# Shaping a nanobody against an AraC/XylS-type protein

The target is an HTH araC/xylS-type domain-containing protein from Alphaproteobacteria, possibly just one domain of it. The binding site spans several helices and neighbouring loops.

Target sequence: MNSPTSLLPDIEDLMPDVERAQQYIGAHLDDAMTVGDVAAAAGVAHRTLYKHFHDTRGTSPMRYARDCRFAEVREALLQACPQDTVTTIAVQWGFCHLGRFSVEYRRRYGERPSETLRRGCPA

Starting nanobody (VHH): QVQLQESGGGLVQAGGSLRLSCAASGSISYGHNMGWYRQAPGKQRELVAVINFVDTSYADSVKGRFTISRDNAKNTVYLQMDSLRPEDTAVYYCNAFRIGRSGQDYWGQGTQVTVSS

Predicted complex (target, then binder):
């Protein structure tokens, strides 16, 4: 007897190496990271990593890492202390071109990083 | 904690269209990717489409026929399925994935789509 609710959906053929890659990425978001590092942590060749990541998550490993860094920056902006700035928070998460960062942040979130910061730390 | 509820499945003839909806309860933050997966009888679950904010990605088998979109005001993601084929027959699952340091998947219970020839 088949019951979809008793069998949680998963992508088991691709899950273990993508899972290892995602765990590695999540643990190293505030550090330098190469696709070689991620592939080694996943235990697969670069081509296999890209294919499995695409088939499982619809993105590339390094684009996923960048997306994670934006999410962490936004959380940090929302919980900022009064002495924090957009610059100090963005640099902590590896963004070194702040003009490009701000443009992409606004594209993703519909507001500038400074506007998010203000809501987390009202004047 | 996110709970997902799919709707819009059913029986349709080949060449027809369906629109799936996934209403999220709980807080969907900007830190979640939303997606649709499907599982046909005897096959493994596969990605159909994913959307994060403005970026979308599709499985090759559905490009040009399916469109994912979302309505942030209604906390809902949609899958418009056009030019349906019998091989699109599957249970379709909504997924939310929290990206970041601690990624976490949330799944709906699925909605059946059946495409008759």
């Amino acid at each position: 007897m088949n019951s979809p609710t008793s069998l949680l959906p998963d992508i088991e053929d691709l899950m273990p190496d993508v899972e290892r890659a995602q765990q590695y990425i999540g643990a190293h978001l505030d550090d330098a990271m190469t696709v070689g590092d991620v592939a080694a942590a996943a235990g697969v060749a670069h081509r296999t990593l890209y294919k499995h990541f695409h088939d499982t998550r619809g993105t590339s490993p390094m684009r996923y890492a960048r997306d994670c860094r934006f999410a962490e920056v936004r959380e940090a902006l929302l919980q900022a202390c009064p002495q924090d700035t957009v610059t100090t928070i963005a640099v902590q998460w590896g963004f070194c071109h702040l003009g490009r960062f701000s443009v992409e942040y606004r594209r993703r979130y519909g507001e500038r990083p400074s506007e998010t910061l203000r809501r987390g730390c009202p004047a | 904690q996110v709970q997902l509820q799919e709707s819009g499945g059913g029986l349709v003839q080949a060449g027809g269209s369906l629109r799936l909806s996934c209403a999220a309860s709980g807080s969907i933050s900007y830190g979640h990717n939303m997606g649709w997966y499907r599982q046909a009888p005897g096959k493994q679950r596969e990605l159909v489409a994913v959307i994060n904010f403005v970026d979308t990605s599709y499985a090759d088998s559905v490009k040009g026929r399916f469109t994912i979109s979302r309505d942030n005001a209604k906390n809902t993601v949609y899958l418009q399925m056009d030019s349906l084929r019998p091989e699109d027959t599957a249970v379709y699952y909504c997924n939310a994935f929290r990206i970041g340091r601690s990624g976490q998947d949330y799944w709906g219970q699925g909605t059946q789509v059946t495409v008759s020839s």

Numbering is sequential along each chain, not by an antibody scheme. Nothing here is measured: structures and binding effects are all computational predictions. Each mutant carries swaps in the binder and is compared with the parent, the best design so far.

## The CDR loops and their bases

Problem: What happens when Y30D in CDR1 joins G100N, R101Y and D105F in CDR3?

Solution: The mutant is predicted to be strongly deleterious. The parent rests Tyr30 on target Tyr109 and Arg101 on target Glu72 and Trp93, while Asp105 pairs with target Arg57. The mutant cannot be placed reliably, so no single swap can be blamed.

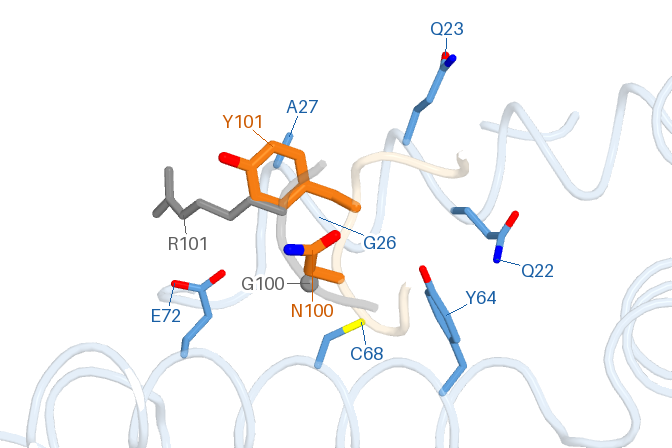
G100N and R101Y near target Tyr64, Cys68 and Glu72, with old side chains gray, new ones orange and target residues blue. In every panel, a dashed line is a polar contact in that particular model; the text follows the consensus of the predictions, so the two can differ.

Problem: How do N52K and F53Y in CDR2 fare with I99R and R101Y?

Solution: The calculation heavily disfavors them, and the binding mode is uncertain. The parent's Asn52 hydrogen-bonds to target Asp67, and its Ile99 covers target Tyr64, Asp67 and Ala71. Burying charge there could be costly, but these swaps cannot be separated.

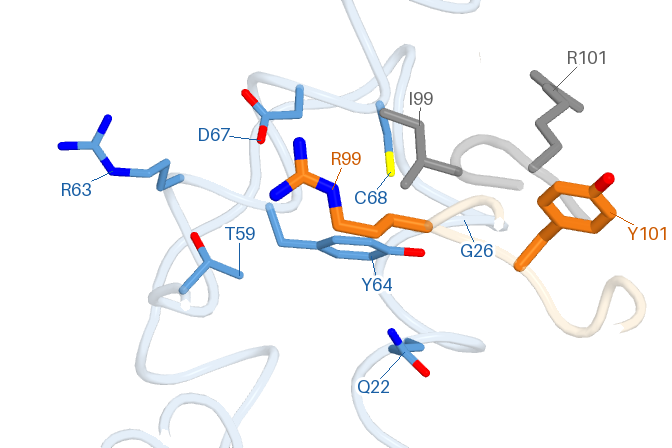
R101Y and I99R, laid onto the earlier design's pose, near target Tyr64, Asp67 and Cys68.

Problem: What about Y30W, F53L, N95K and I99P?

Solution: Together they are predicted to be very deleterious, again without a trustworthy placement. The parent's Phe53 lies against target Arg108 and Tyr109, and its Asn95 grazes target Arg57. Lysine might repel that arginine and proline might distort CDR3, though both ideas are conjecture.

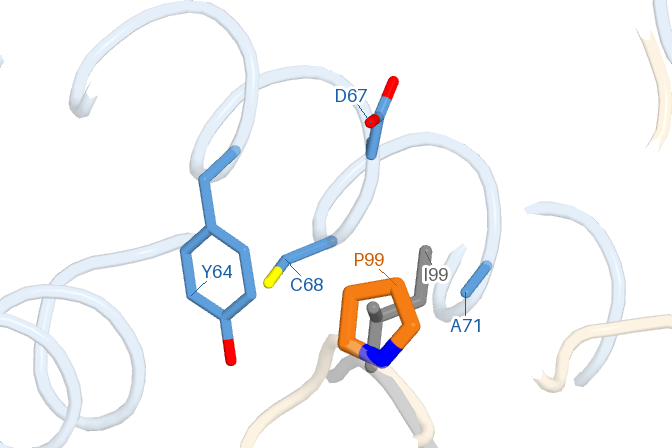
I99P beside target Tyr64, Asp67, Cys68 and Ala71.

Problem: Is there room for N95W at the base of CDR3?

Solution: This swap is strongly disfavored by the calculation. Tryptophan presses against target Arg57, as binder Leu47 now does. However, binder Ser57 loses its hydrogen bond to the target's Gly58 backbone, and binder Ile99 leaves target Tyr64. The large ring may wedge neighbouring contacts apart.

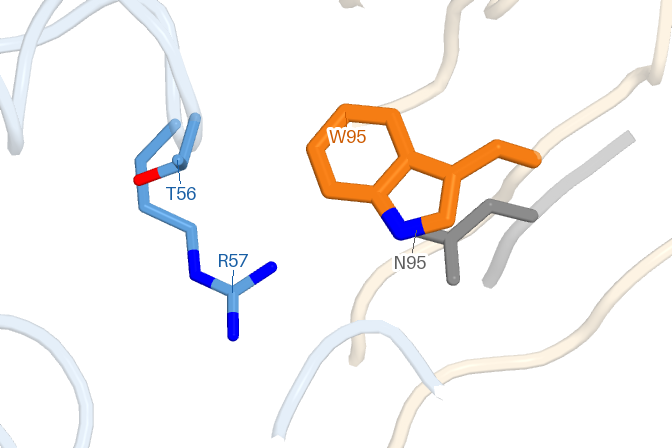
N95W beside target Thr56 and Arg57.

Problem: What follows from N52L, D55E and S57G in CDR2, plus F97V in CDR3?

Solution: The predicted effect is strongly deleterious. Binder Glu55 gains a salt bridge to target Arg63, but the hydrogen bonds to target Asp67 and Gly58 disappear. Binder Val97 keeps only Arg57 of the target's Gln22, Arg57 and Tyr64, which phenylalanine covered. The combined losses plausibly outweigh the new ion pair.

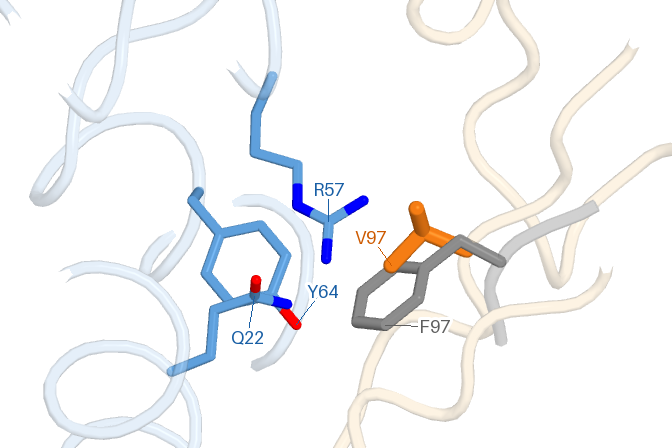
F97V near target Gln22, Arg57 and Tyr64.

Problem: And if F97V accompanies Y30N, G100K and R101E?

Solution: The calculation disfavors this mutant by a wide margin and settles on no dependable pose. It shrinks two contacting aromatics and puts an acid where binder Arg101 met target Glu72. Either might hurt, but neither is isolated.

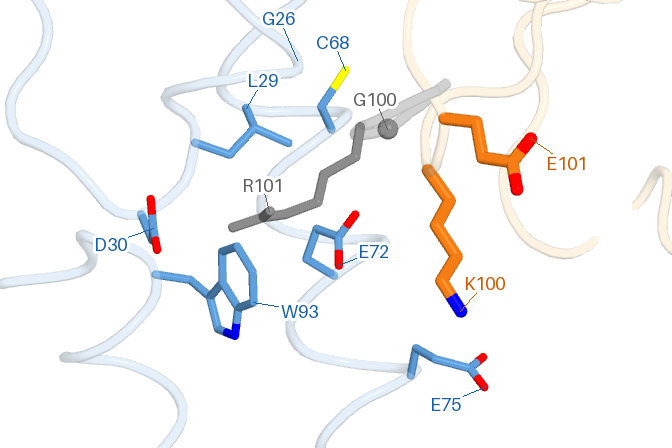
G100K and R101E near target Cys68, Glu72 and Trp93.

## CDR1 and the face of CDR3

Problem: What does one extra methylene do in the CDR1 swap N33Q?

Solution: It is predicted to be beneficial, and this mutant becomes the parent. Asparagine had no lasting contact, whereas glutamine hydrogen-bonds to the target's Arg57 backbone, probably thanks to its reach. Other contacts rearrange, with binder Ile99 trading target Tyr64 and Ala71 for Cys68.

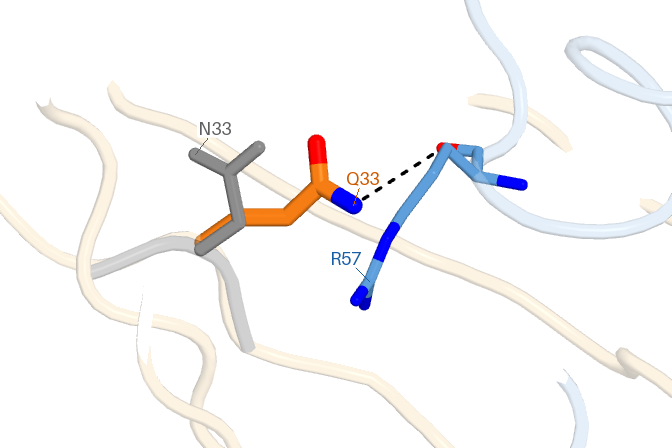
N33Q beside target Arg57.

Problem: How does this parent respond to Y30W, V50Y, G100T and R101Y?

Solution: The set is predicted to be highly deleterious. Binder Tyr50 in CDR2 hydrogen-bonds to the target's Gly58 backbone, and binder Thr100 bonds through its own backbone to target Tyr64. Yet position 30 loses target Tyr109, and position 101 loses its backbone bond to target Glu72. New bonds need not compensate for old ones.

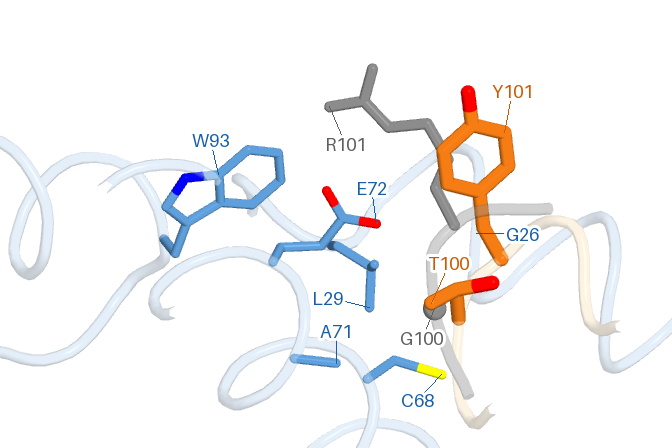
R101Y and G100T near target Gly26, Cys68 and Glu72.

Problem: What comes of D105F alone, near the end of CDR3?

Solution: It is disfavored by the calculation. Aspartate forms a salt bridge with target Arg57, despite lying near the like-charged target Glu12. Phenylalanine touches both but cannot pair charges, and binder Phe97 also loses Arg57. The ion pair seems worth more than the added surface.

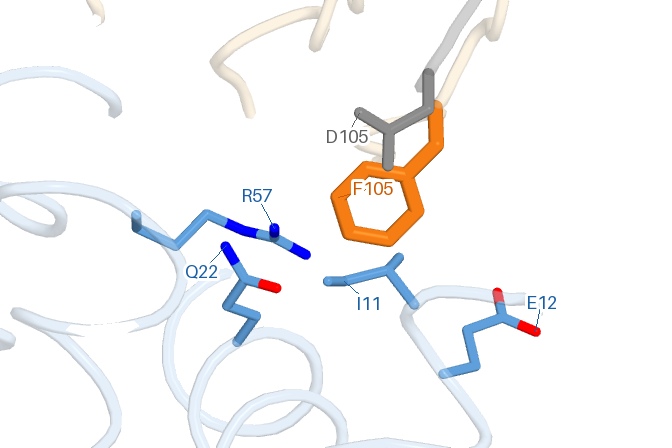
D105F near target Glu12 and Arg57.

Problem: How does I99Y, in the middle of CDR3, compare?

Solution: The calculation favors it, so it joins N33Q in the parent. Tyrosine keeps isoleucine's contacts with target Asp67 and Cys68 and also reaches target Tyr64. Fuller coverage of this helix is a likely reason.

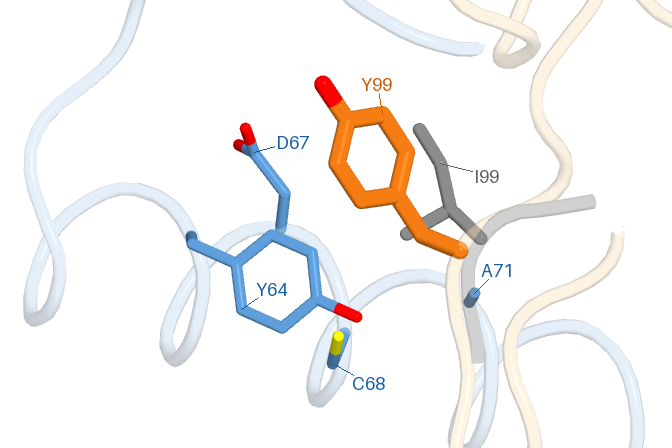
I99Y against target Tyr64, Asp67 and Cys68.

## Around the rim

Problem: What does G31S contribute in CDR1?

Solution: It is predicted to be neutral and is not kept. Glycine only brushes target Tyr109, while serine hydrogen-bonds to it and meets target Ala71. These contacts do not explain the flat result.

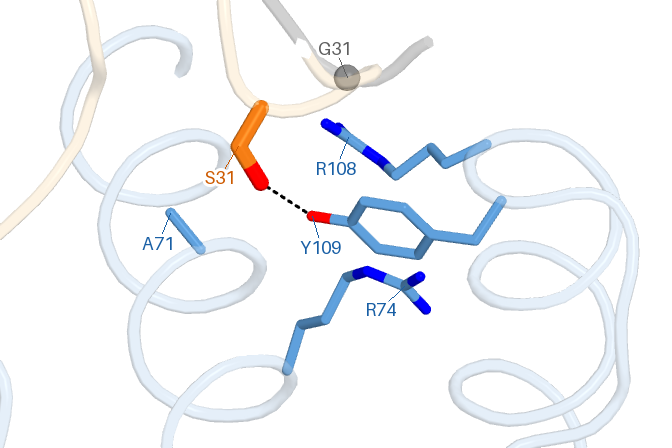
G31S near target Ala71 and Tyr109.

Problem: Does removing a charge with R101M matter?

Solution: The predicted effect is neutral, and arginine stays. Methionine loses the salt bridge to target Glu72 but preserves the backbone hydrogen bond to it, along with packing against target Glu72 and Trp93. A long, flexible side chain apparently suffices.

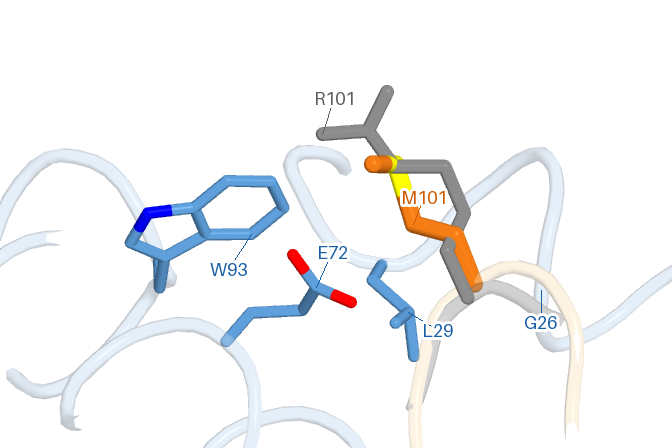
R101M beside target Glu72 and Trp93.

Problem: What happens with D55Y in CDR2?

Solution: The calculation has no real preference, so the parent stands. Aspartate only skims target Arg63, whereas tyrosine lies against target Thr59 and Arg63 and hydrogen-bonds to target Thr59 and Asp67. Binder Leu47 loses target Arg57, but why the gains bring no benefit is unclear.

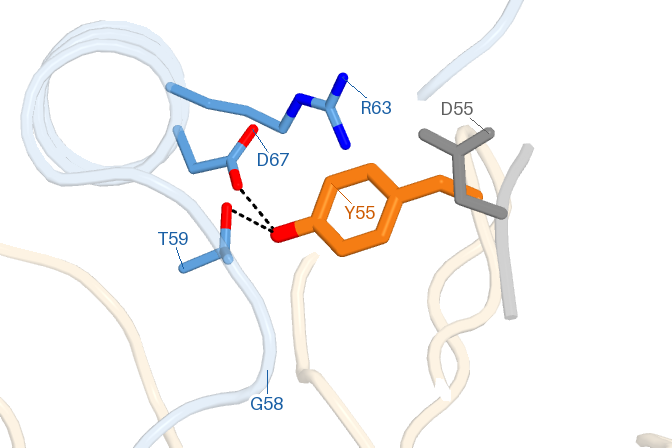
D55Y near target Thr59, Arg63 and Asp67.

Problem: And S57Q, further along CDR2?

Solution: This swap is predicted to be neutral and is set aside. Glutamine still touches target Gly58 but lacks serine's hydrogen bond to its backbone. That bond looks dispensable here, so its loss alone probably does not explain the N95W result.

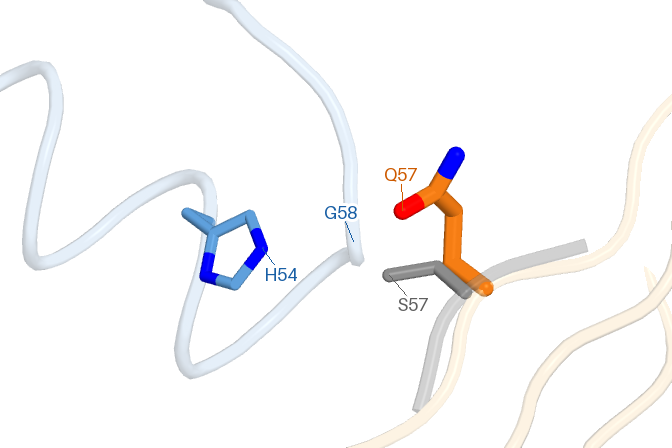
S57Q near target His54 and Gly58.

## CDR3 and its neighbours

Problem: What is the effect of placing an acid in CDR3 with F97D?

Solution: It is predicted to be strongly deleterious. Phenylalanine lies against target Arg57 and Tyr64. Aspartate forms a salt bridge with the arginine but abandons the tyrosine, and the binder shifts, losing its hydrogen bond to target Gly58. The ring probably seats the binder, consistent with both F97V mutants.

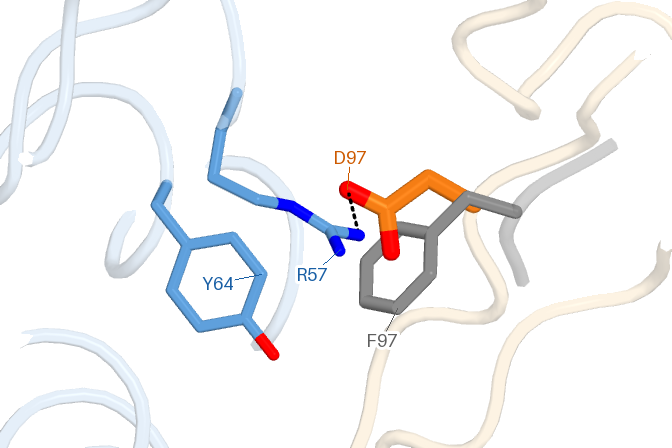
F97D beside target Arg57 and Tyr64.

Problem: How do Q33Y, F53P, Y99H and D105E fare together?

Solution: The calculation strongly disfavors them. Binder Tyr33 exchanges the bond to the target's Arg57 backbone for one to target Asp67. Binder Pro53 still meets target Arg108, His99 still covers the helix, and Glu105 retains the salt bridge. With so much preserved, the contacts leave the decline unexplained.

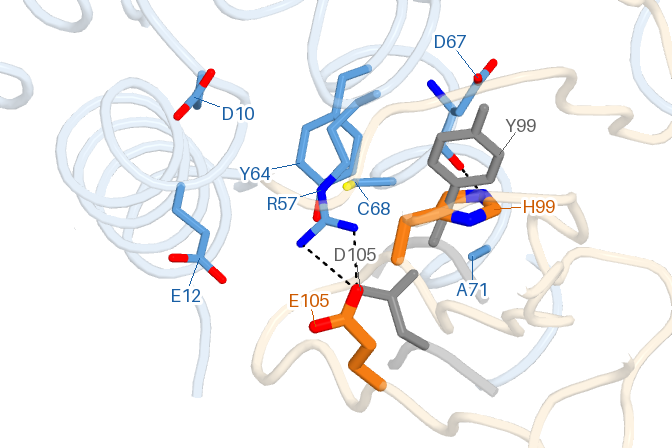
Y99H and D105E near target Arg57, Tyr64, Asp67 and Cys68.

Problem: What about Y30R, G31S and Q33E in CDR1, with Y99L?

Solution: The combination is predicted to be beneficial and becomes the parent. Where tyrosine now made only glancing contact, binder Arg30 hydrogen-bonds to the target's Arg108 backbone and rests on target Tyr109. Binder Ser31 again bonds to Tyr109, and Leu99 keeps tyrosine's helix contacts. Binder Glu33 loses glutamine's bond and sits near the like-charged target Asp67, a possible cost. No swap earns individual credit, and G31S alone was neutral.

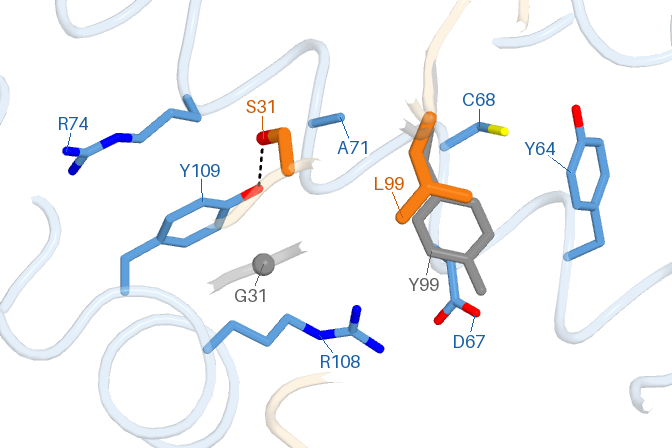
Y99L and G31S near target Tyr64, Cys68, Ala71 and Tyr109.

Problem: What results from S31T, N52S, G100Q and R101K?

Solution: They are predicted to be strongly deleterious and are discarded. Binder Gln100 adds contact with target Ala71 and Glu72. However, Thr31 lacks the hydrogen bond to target Tyr109, Ser52 loses a faint contact with target Asp67, and Lys101 loses target Trp93 and Ala27. Binder Arg30 also releases the target's Arg108 backbone. These losses may act together.

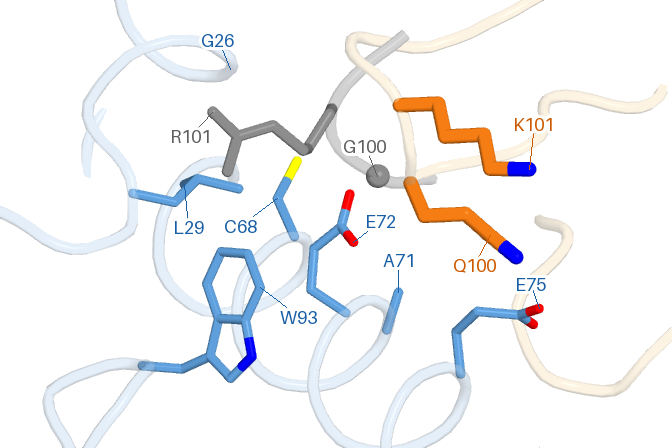
R101K and G100Q near target Ala71, Glu72 and Trp93.

## What this target wants

The best design differs from the start by Y30R, G31S, N33E and I99L. The calculation favors it by a large margin and models its interface with confidence.

Final nanobody: QVQLQESGGGLVQAGGSLRLSCAASGSISRSHEMGWYRQAPGKQRELVAVINFVDTSYADSVKGRFTISRDNAKNTVYLQMDSLRPEDTAVYYCNAFRLGRSGQDYWGQGTQVTVSS

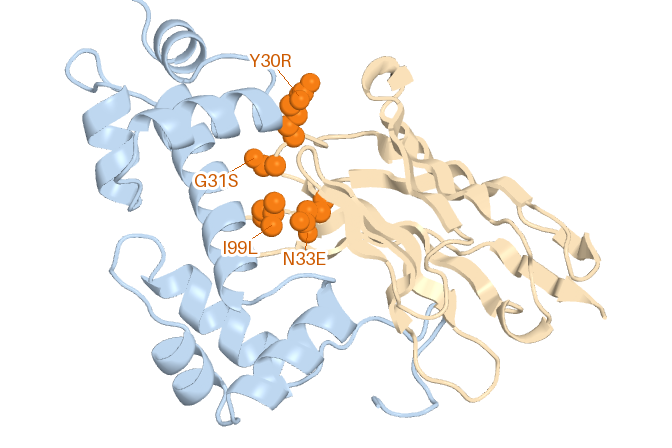
The final complex, with the target pale blue, the binder pale orange and side chains that differ from the start as orange spheres.

The predictions favor a CDR3 with phenylalanine at 97 against target Arg57 and Tyr64, and an acid at 105 paired with Arg57. Binder position 99 suits a sizeable neutral residue, tyrosine or leucine, covering target Tyr64, Asp67 and Cys68. At 101, arginine or methionine can lie along target Glu72 and Trp93.

In CDR1, the favored combination directs Arg30 and Ser31 toward target Arg108 and Tyr109. Glutamine at 33 is favored over asparagine, while glutamate there is supported only in combination. Binder Phe53 and Val54 flank target Arg108, and framework Tyr37 bonds to the target's Thr56 backbone, though none is tested alone. Binder positions 55 and 57 tolerate some change.

The predictions argue against tryptophan at 95, trading the ring at 97 for a charge, or trading the charge at 105 for a ring. Every mutant replacing binder Gly100 is also disfavored, though always alongside other swaps. Extra contacts alone do not ensure a predicted gain.